Interviewer: What is the starting design, and how does it sit on its target?

It is a 70-residue minibinder with this sequence: QLPPNLLPIPVLLDGRRQILFIPVERFSEAKAKLLDKKGELPPLIYDPKRNRYRVDIGGVTFTIPVEDDQ

The target is a GIY-YIG nuclease family protein from Hyphomicrobiales: MARLNNGDDGADGRPSAPYLRLAYVRGQTMKHSGLTGPFPLTFEGIEDAVKGGSPGVYALGSKDLQGRFAIMSLGRSDADIKERLRECIGAGTHFKFDYFQSEREAFERECELFHDIRPPGNFVHPGRPKGTTLRCPRCRIFGQQP

Modelled complex:
């Protein structure tokens, strides 16, 4: 059960894991995407790392000289994450990603990352998959959570 | 999958040119073009206490979250 900054009825984020060494020490929640990578954002890097035909979520960015991954933007594909990543070539030097079983799961994860990471390349809230009434797990932009 | 209106703004990461794509809503397009024409690239400055980069572009401060890969 979450305890700290959420208040009793807060919609948000309480940690579900050991708290002391993570964002809680600084009062900051979520600084990690949990995505797989980084891989080079090139045709070869995508071909080597990514299978087509699946929804997915990705982060684009750059590696610094210390090997850290600077997250510049987030996104998703409702159908084919591989095809979407190919369209992103040039928008960073590296990417991280994961597959999801459905457009719903990809949308919900993109929303979580959008709210938790807040990279400079994302300002407008993720849009819903076409023709759906899905809700964001972090805010009420599309109505209340079920 | 919204198509973003992104401005490509060249910056320096560890002395290397990188392109930071910023939504137009967060930055004036005209100002971004003027900065791009000036020839000096704004550097990303690492903040180890917060584990993030900061960059000042045209009087606006942006932060870029960082995650360690081990």
């Amino acid at each position: 059960m979450a305890r700290l900054n959420n208040g009793d009825d807060g919609a948000d984020g309480r940690p579900s894991a050991p708290y002391l060494r993570l964002a809680y020490v600084r009062g900051q929640t979520m600084k990690h995407s949990g995505l797989t990578g980084p891989f080079p954002l090139t045709f070869e890097g995508i071909e080597d790392a990514v299978k087509g035909g699946s929804p997915g979520v990705y982060a684009l960015g750059s590696k610094d000289l210390q090997g850290r991954f600077a997250i510049m933007s987030l996104g998703r594909s409702d159908a084919d994450i591989k095809e979407r990543l190919r369209e992103c070539i040039g928008a960073g030097t590296h990417f991280k990603f994961d597959y999801f079983q459905s457009e719903r799961e990809a949308f919900e994860r993109e929303c979580e990352l959008f709210h938790d990471i807040r990279p400079p390349g994302n300002f407008v809230h993720p849009g819903r998959p076409k023709g759906t009434t899905l809700r964001c797990p972090r805010c009420r932009i599309f109505g209340q959570q079920p | 999958q919204l198509p973003p209106n992104l401005l490509p703004i060249p910056v320096l990461l560890d002395g290397r040119r990188q392109i930071l794509f910023i939504p137009v809503e967060r930055f004036s397009e005209a100002k971004a073009k003027l900065l791009d024409k000036k020839g000096e690239l704004p550097p990303l400055i690492y903040d180890p206490k917060r584990n993030r980069y900061r960059v000042d572009i045209g009087g606006v401060t942006f932060t870029i979250p960082v995650e360690d890969d081990q």

Designer: All structures and outcomes here are computed, with no experiment behind them. The binder's fifth strand pairs with a target strand, Pro65 and Glu67 making backbone hydrogen bonds to target Ile71 and Phe69. Glu67 also hydrogen-bonds to target Ser33 and forms a salt bridge with target Lys96. Binder Pro23, Glu25 and Arg26 meet the target loop from Pro120 to Phe123, while binder Leu13, Asp14 and Tyr53 gather around target Asp64.

Interviewer: Each trial mutates the incumbent, the best binder so far. What does Arg50Leu/Glu67Phe do?

Designer: Predicted affinity is much lower, and no reliable pose emerges. Arg50 has no lasting target contact to lose. A phenyl ring cannot reproduce Glu67's side-chain hydrogen bonds or salt bridge, so that mutation is the likelier cause.

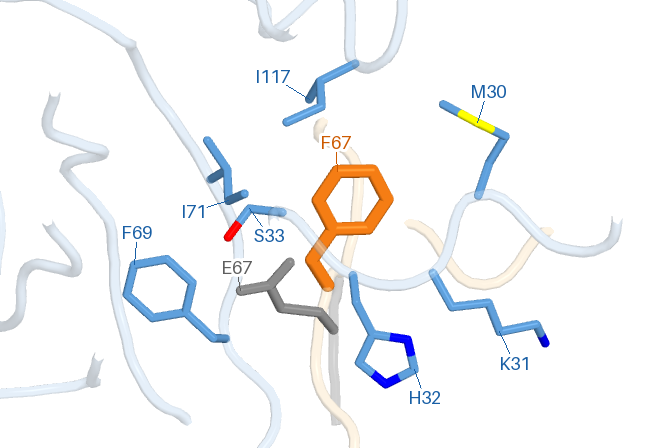
Glu67Phe near target His32, Ser33, Phe69 and Ile71, with the old side chain gray, the new one orange and target residues blue. Each close-up shows one of several predicted models, with close polar atoms joined by dashes; a bond that most other predictions lack is treated as absent in the text.

Interviewer: And Phe21Trp/Pro65Ala?

Designer: It comes out ahead in the prediction and becomes the incumbent. Trp21, on the second strand, rests against target Ala91 as phenylalanine does. Ala65 gives up proline's packing on target Ile117 and Pro119 but keeps the backbone bond to Ile71. A larger ring may cover more surface, and alanine may suit strand pairing better, but their contributions cannot be separated.

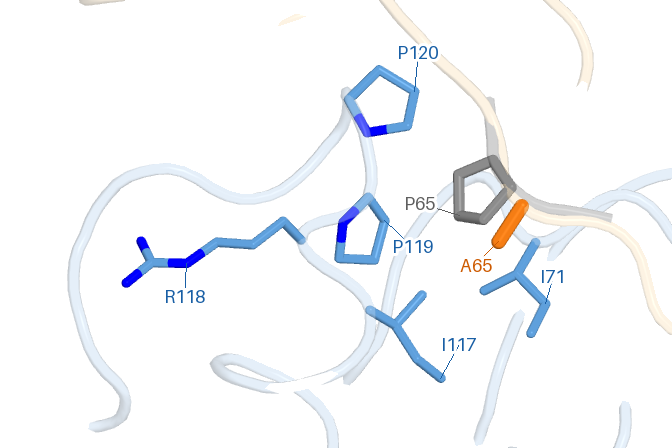
Pro65Ala beside target Ile71, Ile117 and Pro119.

Interviewer: What about Asp14Glu/Arg26His?

Designer: The pair is predicted to impair binding. In the incumbent, Arg26 hydrogen-bonds to the backbone of target Pro119, Pro120 and Asn122. Histidine keeps only the packing against target Phe123, probably because it lacks arginine's reach and multiple donors. Glu14 preserves aspartate's bond to the target Leu65 backbone and adds packing on target Asp64.

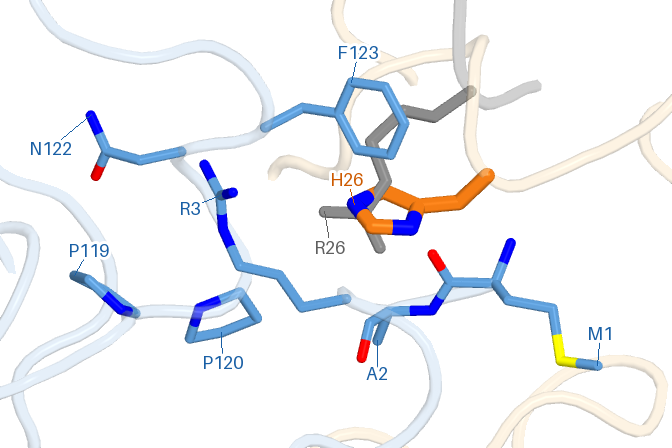
Arg26His with target Pro119, Pro120, Asn122 and Phe123.

Interviewer: How does Arg26His/Asn51Glu fare?

Designer: The predicted effect is negative. His26 again holds Phe123 without bonding to the target loop's backbone. On the fourth strand, Asn51 only grazes target Arg68, and glutamate forms no steady contact despite its complementary charge.

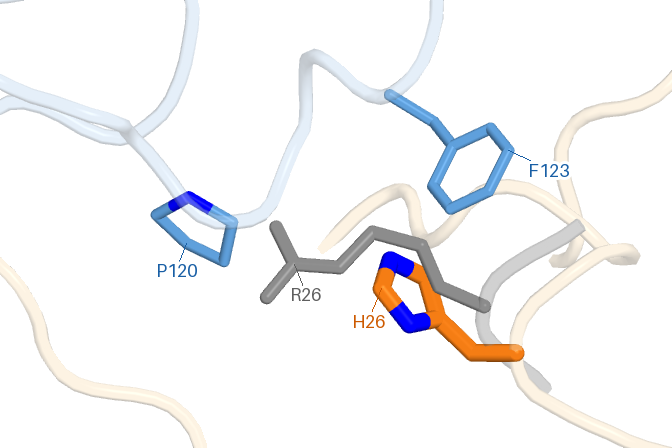
Arg26His near target Pro120 and Phe123, with the old binder overlaid on the new pose.

Interviewer: What happens with Gln1Arg/Glu67Lys?

Designer: It falls far behind in the prediction, with no dependable pose. Gln1 makes no steady contact in the incumbent. Lys67 reverses the charge that pairs with target Lys96, plausibly turning attraction into repulsion, and cannot accept hydrogen bonds as glutamate does.

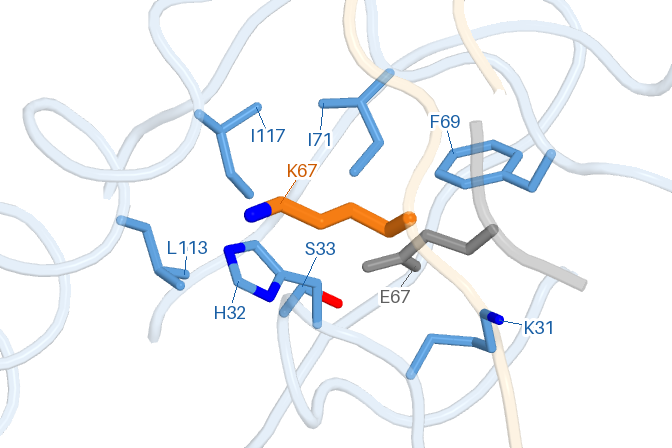
Glu67Lys near target His32, Ser33, Phe69 and Ile71, with the variant overlaid on the earlier design's pose.

Interviewer: And Leu2Tyr/Leu13Ile?

Designer: Predicted affinity is lower. Leu2, near the binder's N-terminus, just brushes target Glu87 and Cys88, whereas tyrosine hydrogen-bonds to the target Ile89 backbone and packs on Ala91. Ile13, on the first strand, retains leucine's contact with target Asp64. These contacts do not explain the decline.

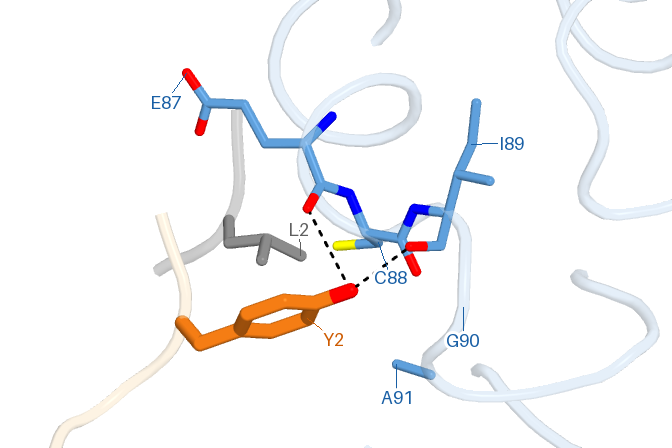
Leu2Tyr beside the target stretch from Glu87 to Ala91.

Interviewer: What comes of Glu25Asn/Leu44Ile?

Designer: It is computed to be strongly unfavorable. Glu25 lies against target Phe123, which the shorter asparagine hardly reaches, and Ile44 loses leucine's faint contact with target Met72. Binder Arg26 also loses its bonds to target Pro119 and Pro120. Glu25 may help position its neighbor, though either mutation could be responsible.

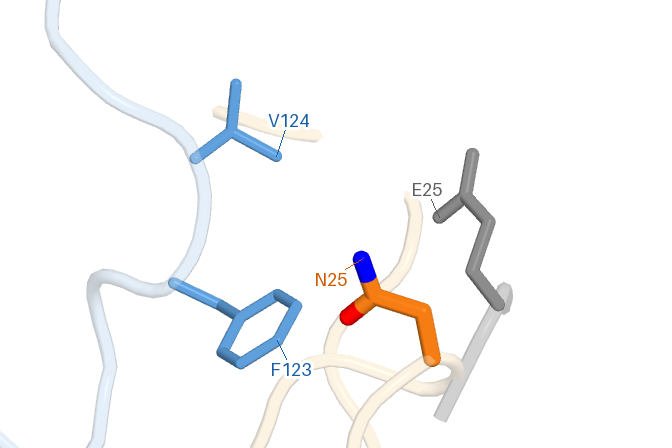
Glu25Asn near target Phe123 and Val124.

Interviewer: How about Arg16Lys/Arg26Val?

Designer: This comes out behind in the prediction. Arg16, on the second strand, hydrogen-bonds to the backbone of target Lys63, and lysine drops that contact. Val26 still meets target Phe123, but its hydrocarbon side chain donates no hydrogen bonds. The pose shifts, perhaps because two attachments to the target backbone go at once.

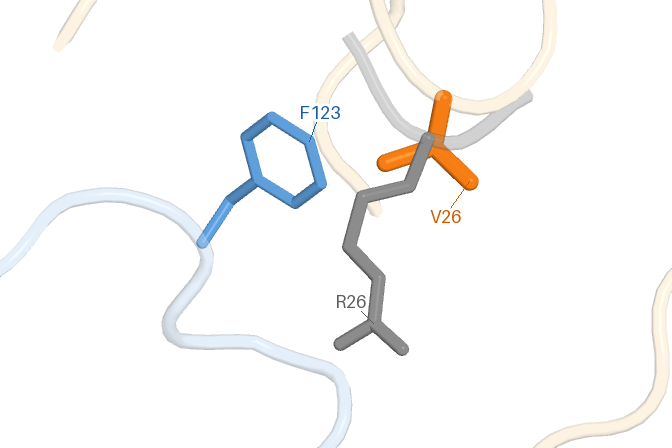
Arg26Val beside target Phe123, with the old binder overlaid on the new pose.

Interviewer: And Leu13Gln/Arg26Asn?

Designer: Predicted affinity is far lower. Asn26 keeps no stable target contact, even with Phe123, suggesting that a short polar side chain cannot stand in for arginine. Gln13 packs on target Leu65 instead of Asp64. The binder shifts, and its Gln18 loses a hydrogen bond to target Ser62.

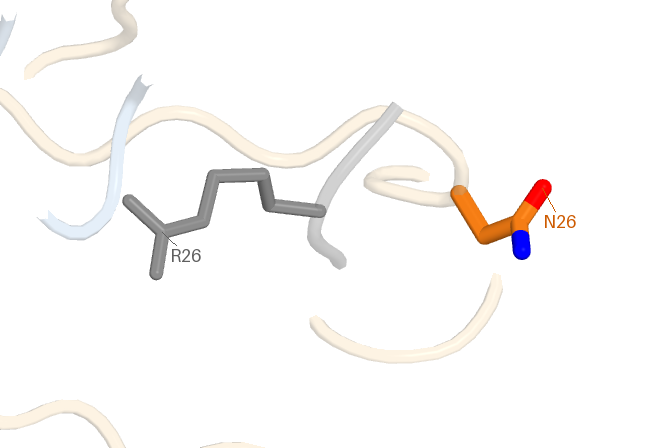
Arg26Asn, with the old binder overlaid on the new pose and no target residue close enough to draw.

Interviewer: What does Leu13Phe/Pro23Ser bring?

Designer: The predicted effect is negative. Phe13 extends leucine's contact with target Asp64 to Ser62 and Lys63. Ser23 gains a backbone bond to target Pro120 but gives up proline's packing on Asn122 and Phe123, and binder Arg26 loses its own bond to Pro120. Proline's ring may fit this loop better.

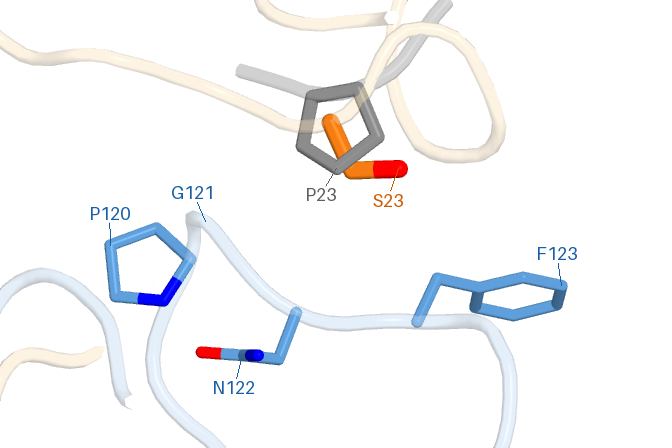
Pro23Ser against target Pro120, Gly121, Asn122 and Phe123.

Interviewer: What about Pro3Phe/Asp14Glu?

Designer: It is predicted to improve binding, so both mutations join the incumbent. Pro3 has no steady contact, whereas phenylalanine lies across target Cys88, Gly90 and Ala91, small residues that plausibly leave room for a flat ring. Glu14 keeps the bond to the target Leu65 backbone and adds packing on target Asp64, although their like charges remain close. The new aromatic contact is an appealing explanation, but neither mutation is tested alone.

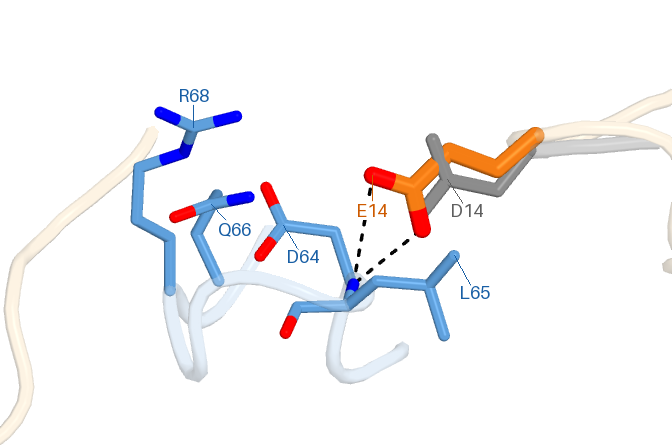
Asp14Glu near target Asp64, Leu65, Gln66 and Arg68, with the old binder overlaid on the new pose.

Interviewer: How does Glu25Gly/Asn51Glu compare?

Designer: It is computed to be unfavorable. Without a side chain, Gly25 scarcely meets target Phe123, and binder Pro23 slips off target Asn122. Glu51 loses asparagine's light contacts with target His32 and Arg68. Reduced cover on Phe123 may matter, as with Asn25.

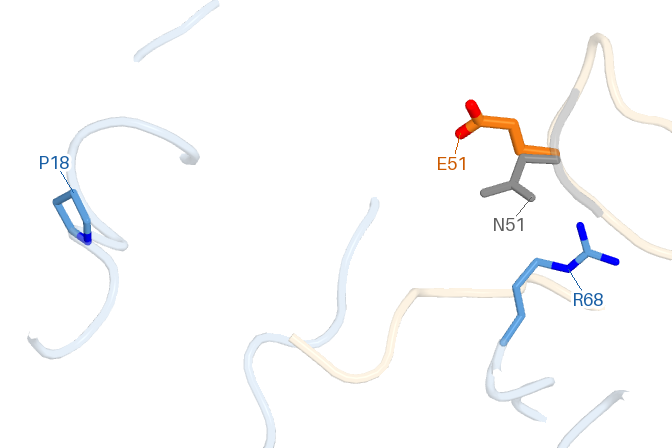
Asn51Glu near target Pro18 and Arg68.

Interviewer: And Leu6Lys/Arg26His?

Designer: Predicted affinity is lower. Lys6, on the first strand, turns leucine's glancing contact with target Gly121 into a hydrogen bond to its backbone. His26, however, forfeits arginine's bonds to the same loop, and binder Phe3 leaves target Cys88 and Gly90. The new bond apparently cannot compensate.

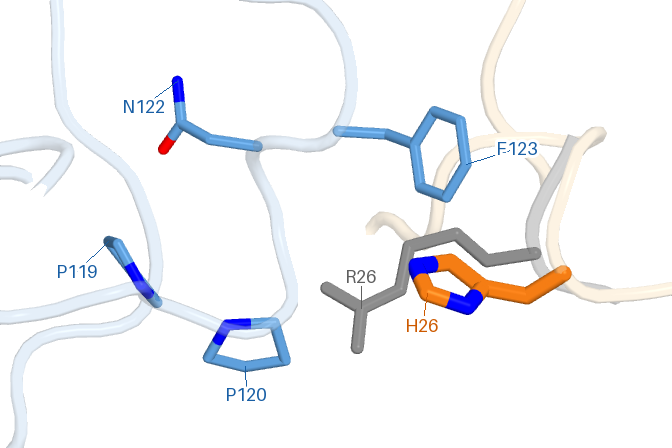
Arg26His beside target Pro119, Pro120, Asn122 and Phe123.

Interviewer: What is the outcome for Arg50Thr/Asn51Glu?

Designer: The pair is predicted to impair binding. Neither arginine nor threonine at loop position 50 contacts the target steadily, and Glu51 again loses asparagine's faint contacts. Elsewhere, binder Tyr53 leaves target Ala70, while new hydrogen bonds appear, including one from binder Tyr46 to target Arg68. The contacts offer no clear cause.

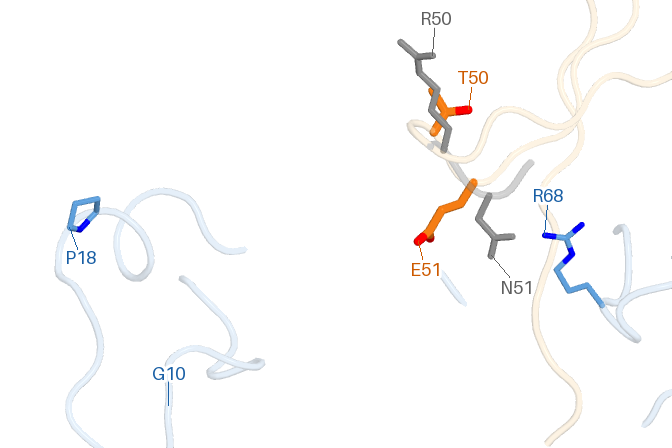
Asn51Glu and Arg50Thr near target Gly10, Pro18 and Arg68.

Interviewer: How about Phe3Ile/Tyr46Gln?

Designer: It comes out far behind in the prediction. Ile3 loses phenylalanine's whole contact with target Cys88, Gly90 and Ala91, so hydrophobicity alone seems insufficient there. On the third strand, Gln46 replaces tyrosine's packing against target Arg68 with a hydrogen bond. Binder Arg26 also loses part of its hold on the target loop. Removing either ring could contribute.

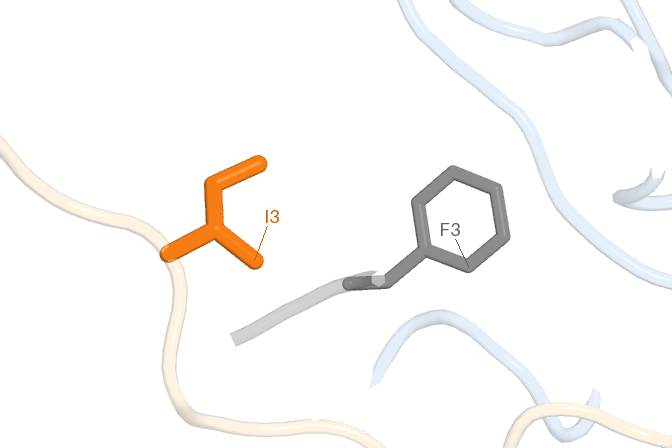
Phe3Ile, with the old binder overlaid on the new pose and no target residue close enough to draw.

Interviewer: And Val66Trp/Asp68Val?

Designer: The predicted effect is strongly negative, and the pose becomes uncertain. Val66 fits against target Arg68 and Ala70 within the paired strand, where tryptophan may be too bulky. Asp68 only skims target Arg68 and Lys96, but valine removes a negative charge near both.

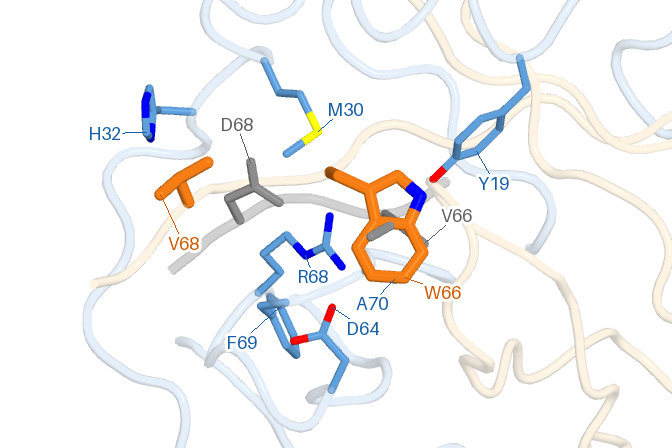
Val66Trp and Asp68Val near target His32, Asp64, Arg68, Phe69 and Ala70.

Interviewer: Which design is best overall?

Designer: The incumbent carrying Pro3Phe/Asp14Glu/Phe21Trp/Pro65Ala. It comes out far ahead of the start in the prediction, with a confidently modelled interface in which Trp21 also hydrogen-bonds to the backbone of target Gly90.

Its sequence is: QLFPNLLPIPVLLEGRRQILWIPVERFSEAKAKLLDKKGELPPLIYDPKRNRYRVDIGGVTFTIAVEDDQ

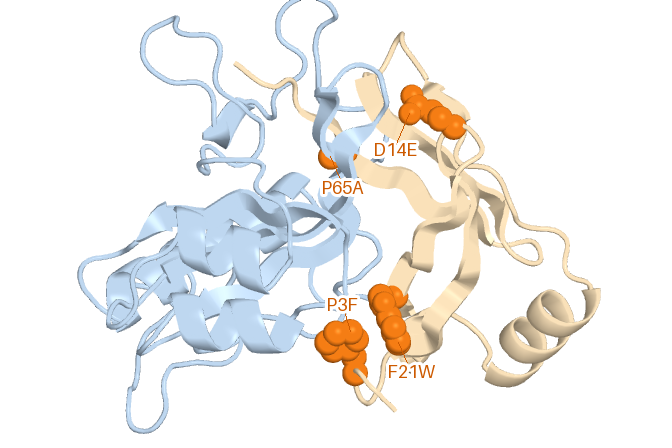
The final complex, with the target pale blue, the binder pale orange and side chains that differ from the start as orange spheres.

Interviewer: What does this target want from a binder?

Designer: The mutations all come in pairs, so preferences at single positions are inferences. The predictions favor a binder strand paired with target Phe69 and Ile71, carrying alanine at 65, compact valine at 66 and glutamate at 67 to engage target Ser33 and Lys96. They favor arginine at 26 to bond with the target backbone at Pro119, Pro120 and Asn122, with binder Pro23 and Glu25 covering target Phe123. Aromatic rings at binder positions 3 and 21 suit the target patch around Gly90 and Ala91. Binder Leu13, Glu14 and Tyr53 surround target Asp64, and binder Tyr46 lies against target Arg68.

The predictions argue against an aromatic or positive residue at 67, bulk at 66, shorter side chains at 25 or 26, and glutamate at 51. Extra hydrogen bonds at the edges give no net predicted gain when established contacts are lost alongside them.